Mutating a nanobody against Sigma-70 region 4 type 2 from Clostridia

Target sequence: MISNKMVDWILYNLPLLKTLIDDIEPSMSASVVLVPVQKNSHYDSAVEKIAIKKATLSFVVDAVKEGIRTLHPEQRKIYRMKYRAGMSYKQIECRLYMSNKTVERRVKEIRNEIRGRLEALPPSYLKEFTHFFDQVL

Starting nanobody: QVQLAESGGGLVQPGGSLRLSCSASGGISRFSLTGWYRQAPGKQRELVASIIRTRGDRTNYADSVKGRFTISRDNVEKRVYLEMNNLKPEDTAVYYCNAIKGLDVYWGQGTQVTVSS

Predicted structure:
Amino acid sequence: MISNKMVDWILYNLPLLKTLIDDIEPSMSASVVLVPVQKNSHYDSAVEKIAIKKATLSFVVDAVKEGIRTLHPEQRKIYRMKYRAGMSYKQIECRLYMSNKTVERRVKEIRNEIRGRLEALPPSYLKEFTHFFDQVL
Amino acid sequence: QVQLAESGGGLVQPGGSLRLSCSASGGISRFSLTGWYRQAPGKQRELVASIIRTRGDRTNYADSVKGRFTISRDNVEKRVYLEMNNLKPEDTAVYYCNAIKGLDVYWGQGTQVTVSS
């Protein structure tokens, strides 16, 4: 089961993850490569590794974006306040006139929606991302 | 293999200033995220500042250094800097540059910063 720490990190750092995908995408200079280039499929492991990393990030980002899209309007508002604006639980409670218990429950619901979508990813991609996450903490 | 190199550490009196620099083989500008971490003796490594390569470069700072430290990126010299002002004894640590491209994470060897009278 994916930890709350990892789910929170992903939610806080979603913009960074999107930027990391752009880092992996090759430059669009297809018009320059009009001359056929001999490819050796037995030795394309570097290209395959790059594709796996791009797929890993893309699957994680897409799963999270879909989870956020399916949140109830109140949950999505709390998501924006907590993970985009960086508000504390106290600030959210005061602004929305909610008890601490209610805010905690909504945040738990948000995490559970995102966790469920991440856990549905192919295990190899989830393992690859978890390895990356462990290095950045 | 990418190697990060930090420079600019040293001994400084409280209230003093230092400027750390980080460079990478092949250029630091190719990384989406670069930053500075520090580790004091017996403590966990902690984030000090980071800068995300975007159209407007976005910075983030630890609360303990906000207003005193500035991270910046110089694409001409291909370096990332940490300008540290109003240094305090609690800023004493080994400072590490790091860089991230895709899922690949790179660390420097560290530079010692000591703030003592």
């Amino acid at each position: 089961m994916i930890s709350n720490k990892m789910v929170d990190w992903i939610l806080y750092n979603l913009p960074l993850l999107k930027t990391l995908i752009d880092d992996i995408e090759p430059s669009m200079s297809a018009s320059v490569v009009l001359v056929p280039v001999q490819k050796n499929s037995h030795y394309d492991s570097a290209v395959e590794k790059i594709a796996i990393k791009k797929a890993t990030l893309s699957f994680v980002v897409d799963a999270v974006k879909e989870g956020i899209r399916t949140l109830h309007p109140e949950q999505r508002k709390i998501y924006r306040m907590k993970y985009r604006a960086g508000m504390s639980y106290k600030q959210i409670e005061c602004r929305l006139y909610m008890s601490n218990k209610t805010v905690e429950r909504r945040v738990k619901e948000i995490r559970n929606e995102i966790r469920g979508r991440l856990e549905a990813l192919p295990p190899s991609y989830l393992k690859e991302f978890t390895h990356f996450f462990d290095q950045v903490l | 293999q990418v190697q990060l190199a930090e420079s600019g550490g040293g001994l400084v009196q409280p209230g003093g200033s230092l400027r750390l620099s980080c460079s990478a083989s092949g250029g630091i500008s190719r990384f989406s995220l670069t930053g500075w971490y520090r580790q004091a003796p017996g403590k966990q490594r902690e984030l000090v500042a980071s800068i995300i390569r975007t159209r407007g470069d976005r910075t983030n700072y630890a609360d303990s250094v906000k207003g005193r430290f500035t991270i910046s990126r110089d694409n001409v010299e291909k370096r990332v800097y940490l300008e540290m002002n109003n240094l305090k004894p609690e800023d004493t640590a080994v400072y590490y540059c790091n860089a991230i491209k895709g899922l690949d994470v790179y660390w420097g060897q560290g530079t010692q910063v000591t703030v003592s009278s």

The site on this Sigma-70 target is largely helical, with hydrophobic Leu16, Leu20, Leu57 and Phe132 alongside charged Asp23 and Lys53. The binder meets it with three loops, CDR1, CDR2 and CDR3, and is numbered sequentially rather than by an antibody scheme. All structures and outcomes here are computed predictions, not experimental measurements.

Problem: Does p.Thr54Gln, in CDR2, cost us anything in binding?

Solution: No, it gains predicted binding and is carried forward. Thr54 only grazes target Thr19, Gln54 makes no lasting contact, and binder Arg53 loses its salt bridge to target Asp23. The contacts do not explain the gain.

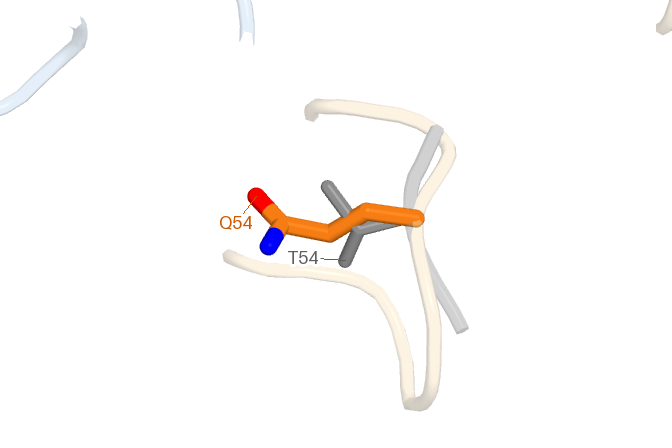
Close-up of p.Thr54Gln, with the old side chain gray, the new one orange and no target residue (otherwise blue) near enough to draw. Here and below, any dashes link polar atoms that lie close in one sampled model; only those that persist from model to model count as bonds in the text.

Problem: Does p.Val105Pro, in CDR3, leave binding unchanged?

Solution: No, predicted binding drops sharply. Val105 rests against target Gln135, whereas the proline variant cannot be placed reliably. Proline restricts the backbone and removes an amide hydrogen, which may distort the loop.

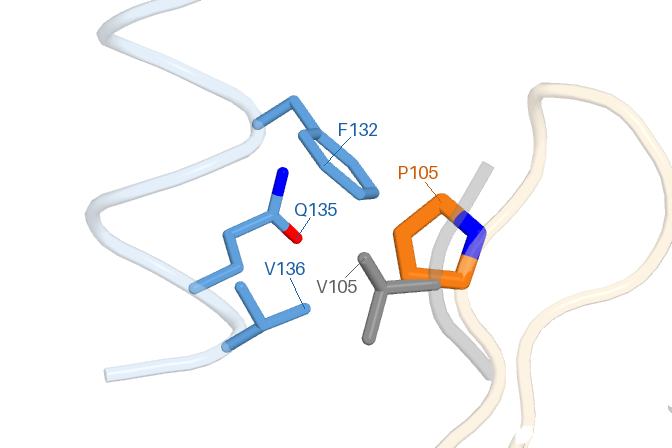
Binder p.Val105Pro beside target Phe132, Gln135 and Val136, overlaid on the earlier pose.

Problem: True or false: p.Asp104Tyr, in CDR3, would cost the binder some binding.

Solution: True, much of the predicted binding is lost. Asp104 forms a salt bridge with target Lys53. Neutral, bulky tyrosine cannot replace that charge pairing, perhaps explaining why no dependable pose emerges.

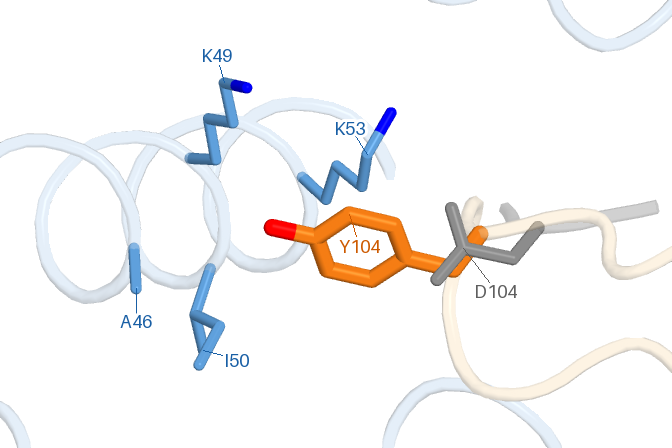
Binder p.Asp104Tyr with target Lys49, Ile50 and Lys53.

Problem: Is binding preserved, improved, or reduced following p.Leu103Gln in CDR3?

Solution: Greatly reduced, in the prediction. Leu103 nestles among target Lys53, Thr56, Leu57, Glu128 and Phe132. With glutamine the placement becomes uncertain, probably because a polar amide suits this partly hydrophobic pocket poorly.

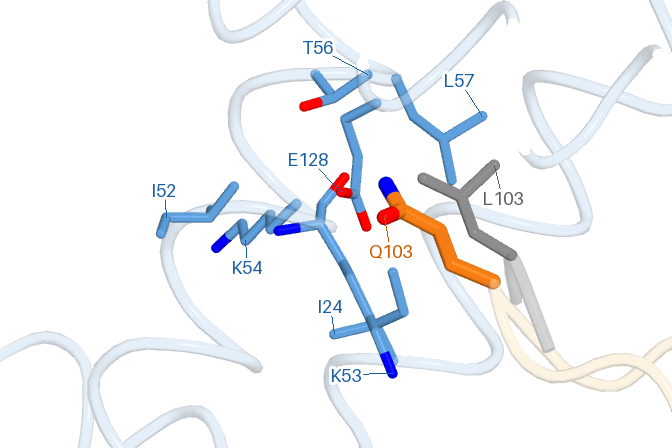
Binder p.Leu103Gln overlaid near target Lys53, Thr56, Leu57 and Glu128.

Problem: Is binding lower or higher after p.Ser32Asp in CDR1?

Solution: Far lower, as modelled. Ser32 lightly brushes target Leu16, Thr19, Leu20 and Asp23, while the variant finds no convincing fit. Its new negative charge may repel Asp23.

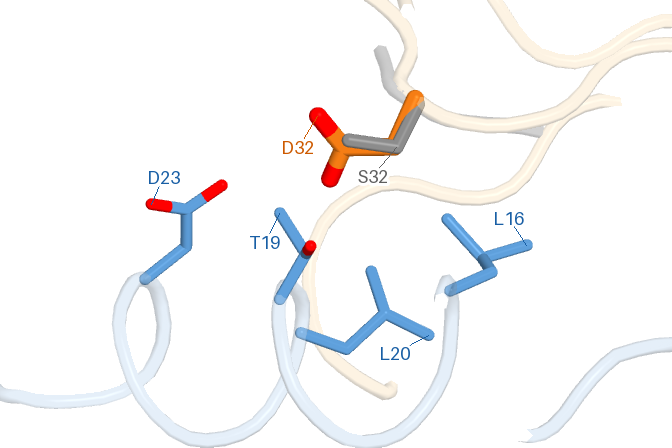
Binder p.Ser32Asp with target Leu16, Thr19, Leu20 and Asp23.

Problem: Does p.Leu33Phe, in CDR1, cost any binding?

Solution: No, predicted binding rises, making this the best design so far. Both side chains lie against target Leu16, but hydrogen bonds appear elsewhere: binder Gln54 to target Thr19, the binder's Gly102 backbone to target Asp23, and binder Trp107 to the target's Gln135 backbone. Binder Ile100 loses touch with target Val136. The larger ring may help by subtly reseating the loops.

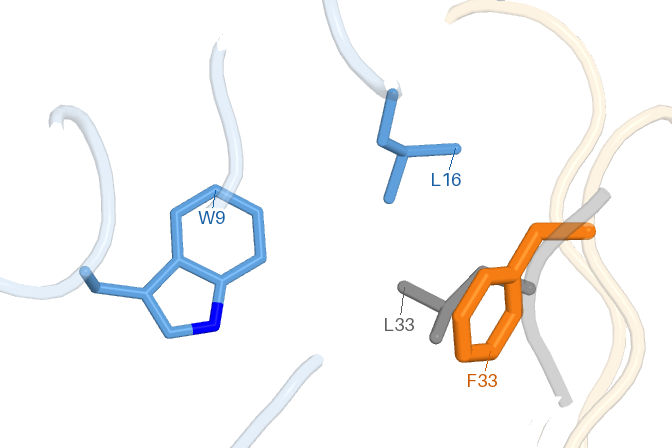
Binder p.Leu33Phe with target Trp9 and Leu16.

Problem: Does p.Ile52Val, in CDR2, leave binding unchanged?

Solution: Yes, computed binding is about the same. Ile52 presses against target Leu16, while the shorter valine just reaches Leu16 and Thr19. A smaller hydrophobic group seems tolerable but offers no advantage, so Ile52 stays.

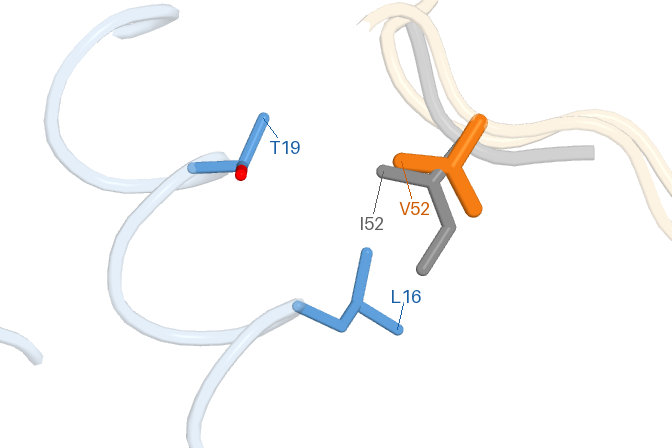
Binder p.Ile52Val with target Leu16 and Thr19.

Problem: True or false: p.Ser32Arg would cost the binder some binding.

Solution: False; it gains predicted binding and becomes the best design so far. Ser32's hydrogen bond to target Asp23 gives way to a salt bridge, and the long arginine lies along target Thr19 and Leu20. Binder Leu103 also reaches target Phe129, although binder Phe33, Gln54 and Lys101 lose interactions with target Leu16, Thr19 and Asp23, respectively. Complementary charge would explain why arginine helps where aspartate hurts.

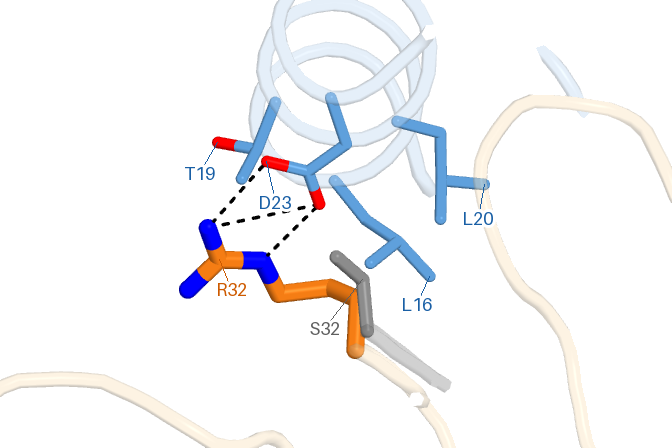
Binder p.Ser32Arg with target Leu16, Thr19, Leu20 and Asp23.

Problem: Is binding preserved, improved, or reduced following p.Ile52Ser?

Solution: Predicted binding is severely reduced. Ile52 covers target Leu16, and with small, polar serine the binder has no trustworthy pose. Since valine is tolerated, hydrophobic character probably matters more here than exact length.

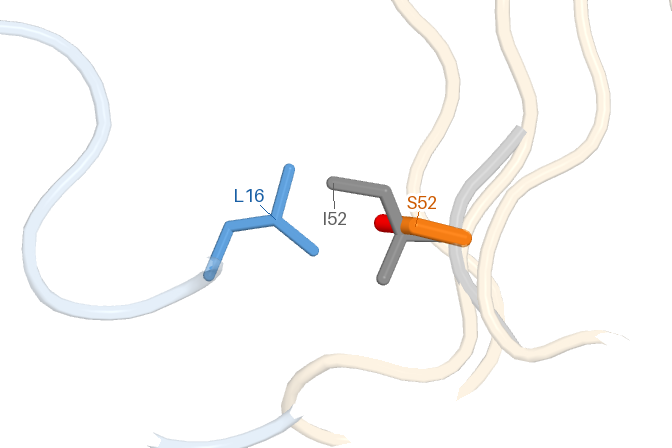
Binder p.Ile52Ser overlaid near target Leu16.

Problem: Is binding lower or higher after p.Leu103Phe?

Solution: Much lower, by prediction. Leu103 now sits among target Leu57, Phe129 and Phe132, and the variant cannot be positioned with confidence. Together with the glutamine result, this suggests a pocket selective for both hydrophobicity and shape.

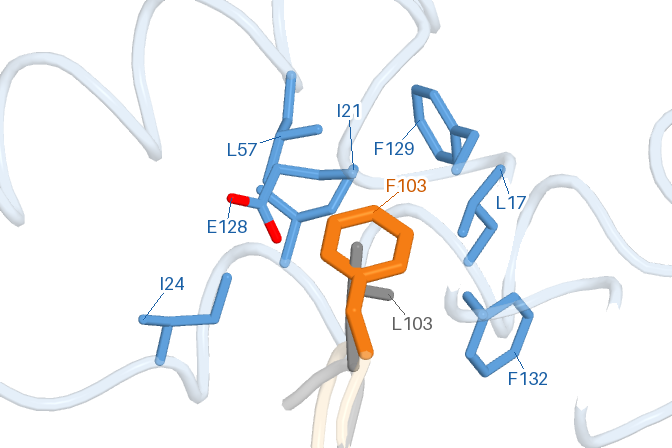
Binder p.Leu103Phe overlaid near target Leu57, Phe129 and Phe132.

Problem: Does p.Ile100Tyr, in CDR3, cost us anything?

Solution: Yes, a great deal of predicted binding. Ile100 contacts target Leu20 and Phe132. The variant adopts a different pose, where Tyr100 hydrogen-bonds to target Asn13 and leans on Asn13, Leu16 and Leu137. The ring may not fit the original space.

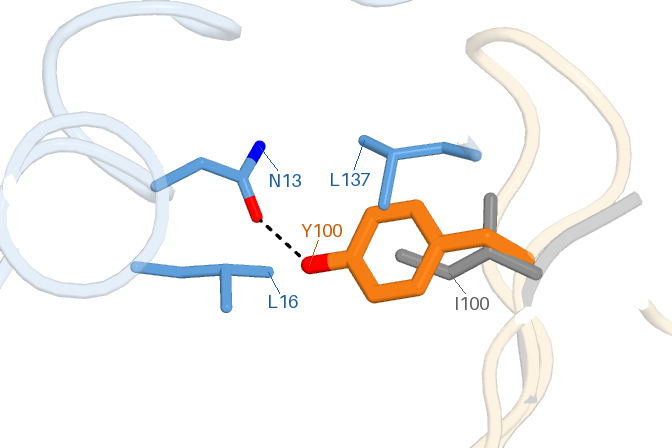
Binder p.Ile100Tyr in the variant's pose, with target Asn13, Leu16 and Leu137.

Problem: Does p.Ile100Val leave binding unchanged?

Solution: No, modelled binding falls steeply, and no reliable pose remains. Valine is only one carbon smaller, but may be too short to span target Leu20 and Phe132. With tyrosine also disfavored, this position appears to need a close fit.

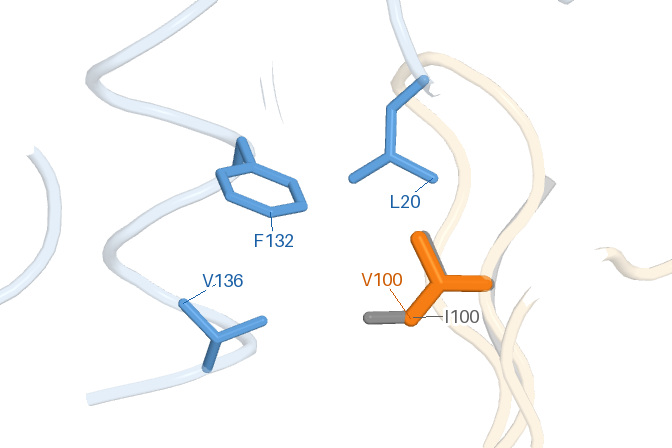
Binder p.Ile100Val overlaid near target Leu20, Phe132 and Val136.

Problem: True or false: p.Gly102Asn, in CDR3, would cost some binding.

Solution: True, and the predicted loss is large. Gly102 skims target Leu20, Asp23 and Ile24. Asn102 hydrogen-bonds to the target's Glu25 backbone and touches its Ile50, but the pose shifts. Binder Arg32 trades packing against target Thr19 and Leu20 for Asp23, binder Phe33 meets target Leu16 and Leu20, and binder Ile52 leaves Leu16. Making room for a side chain may cost more than the new contacts repay.

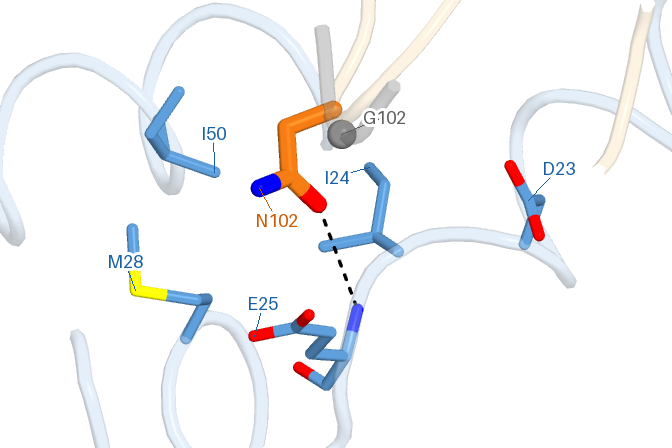
Binder p.Gly102Asn in the variant's pose, with target Asp23, Ile24, Glu25 and Ile50.

Problem: Is binding preserved, improved, or reduced following p.Phe33Tyr?

Solution: Reduced, as computed. Phe33 by now only grazes target Leu16, whereas Tyr33 contacts both Leu16 and target Trp9, hydrogen-bonding to the latter. Binder Gln44 and the Arg45 backbone gain hydrogen bonds to target Lys5, as does binder Arg58 to the target's Tyr83 backbone. However, binder Leu103 loses target Phe129. That packing may outweigh the added bonds, though the contacts leave the cause unclear.

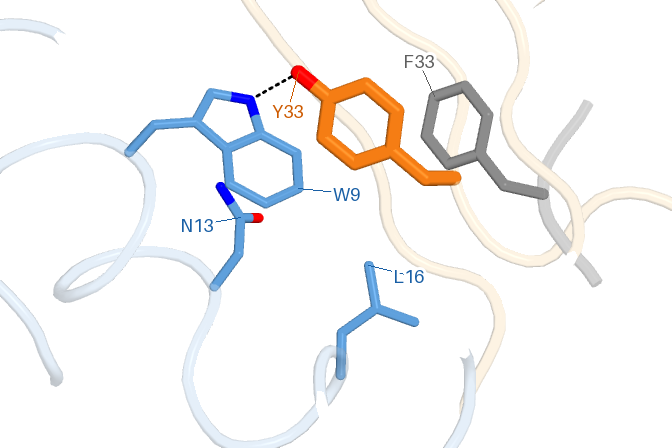
Binder p.Phe33Tyr with target Trp9, Asn13 and Leu16.

Problem: Is binding lower or higher after p.Gly102Lys?

Solution: It is predicted to be far lower. Glycine slips past target Leu20, Asp23 and Ile24, while lysine leaves the binder without a credible placement. As with asparagine, the loop may need glycine's small size or backbone freedom.

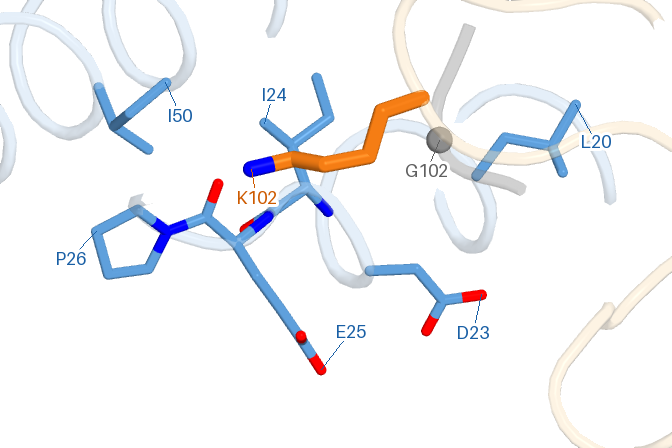
Binder p.Gly102Lys overlaid near target Leu20, Asp23, Ile24 and Glu25.

The best design overall carries p.Ser32Arg, p.Leu33Phe and p.Thr54Gln. Its predicted binding is far better than the starting nanobody's, with moderate confidence in the modelled interface.

Final sequence: QVQLAESGGGLVQPGGSLRLSCSASGGISRFRFTGWYRQAPGKQRELVASIIRQRGDRTNYADSVKGRFTISRDNVEKRVYLEMNNLKPEDTAVYYCNAIKGLDVYWGQGTQVTVSS

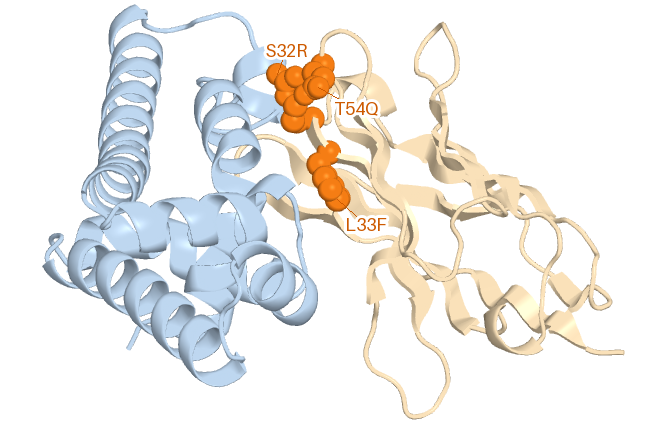
The final complex, with the target pale blue, the binder pale orange and the mutated side chains as orange spheres.

Against this target, the predictions favor a closely fitted hydrophobic CDR3: Ile100 on target Leu20 and Phe132, Leu103 on target Leu57, Phe129 and Phe132, and Val105 on target Phe132, Gln135 and Val136. Around it they favor complementary charges, with binder Arg32 and Lys101 pairing with target Asp23 and Glu25, while framework Trp107 hydrogen-bonds to the target's Gln135 backbone. They also favor keeping binder Gly102 and Asp104, with isoleucine or valine at 52 facing target Leu16. Binder Phe33 and Gln54 are preferred for less evident reasons.

The predictions argue against negative charge at binder position 32, tyrosine at 33 or 104, polar residues at 52 or 103, aromatic rings at 100 or 103, shortening Ile100, adding a side chain at 102, and proline at 105.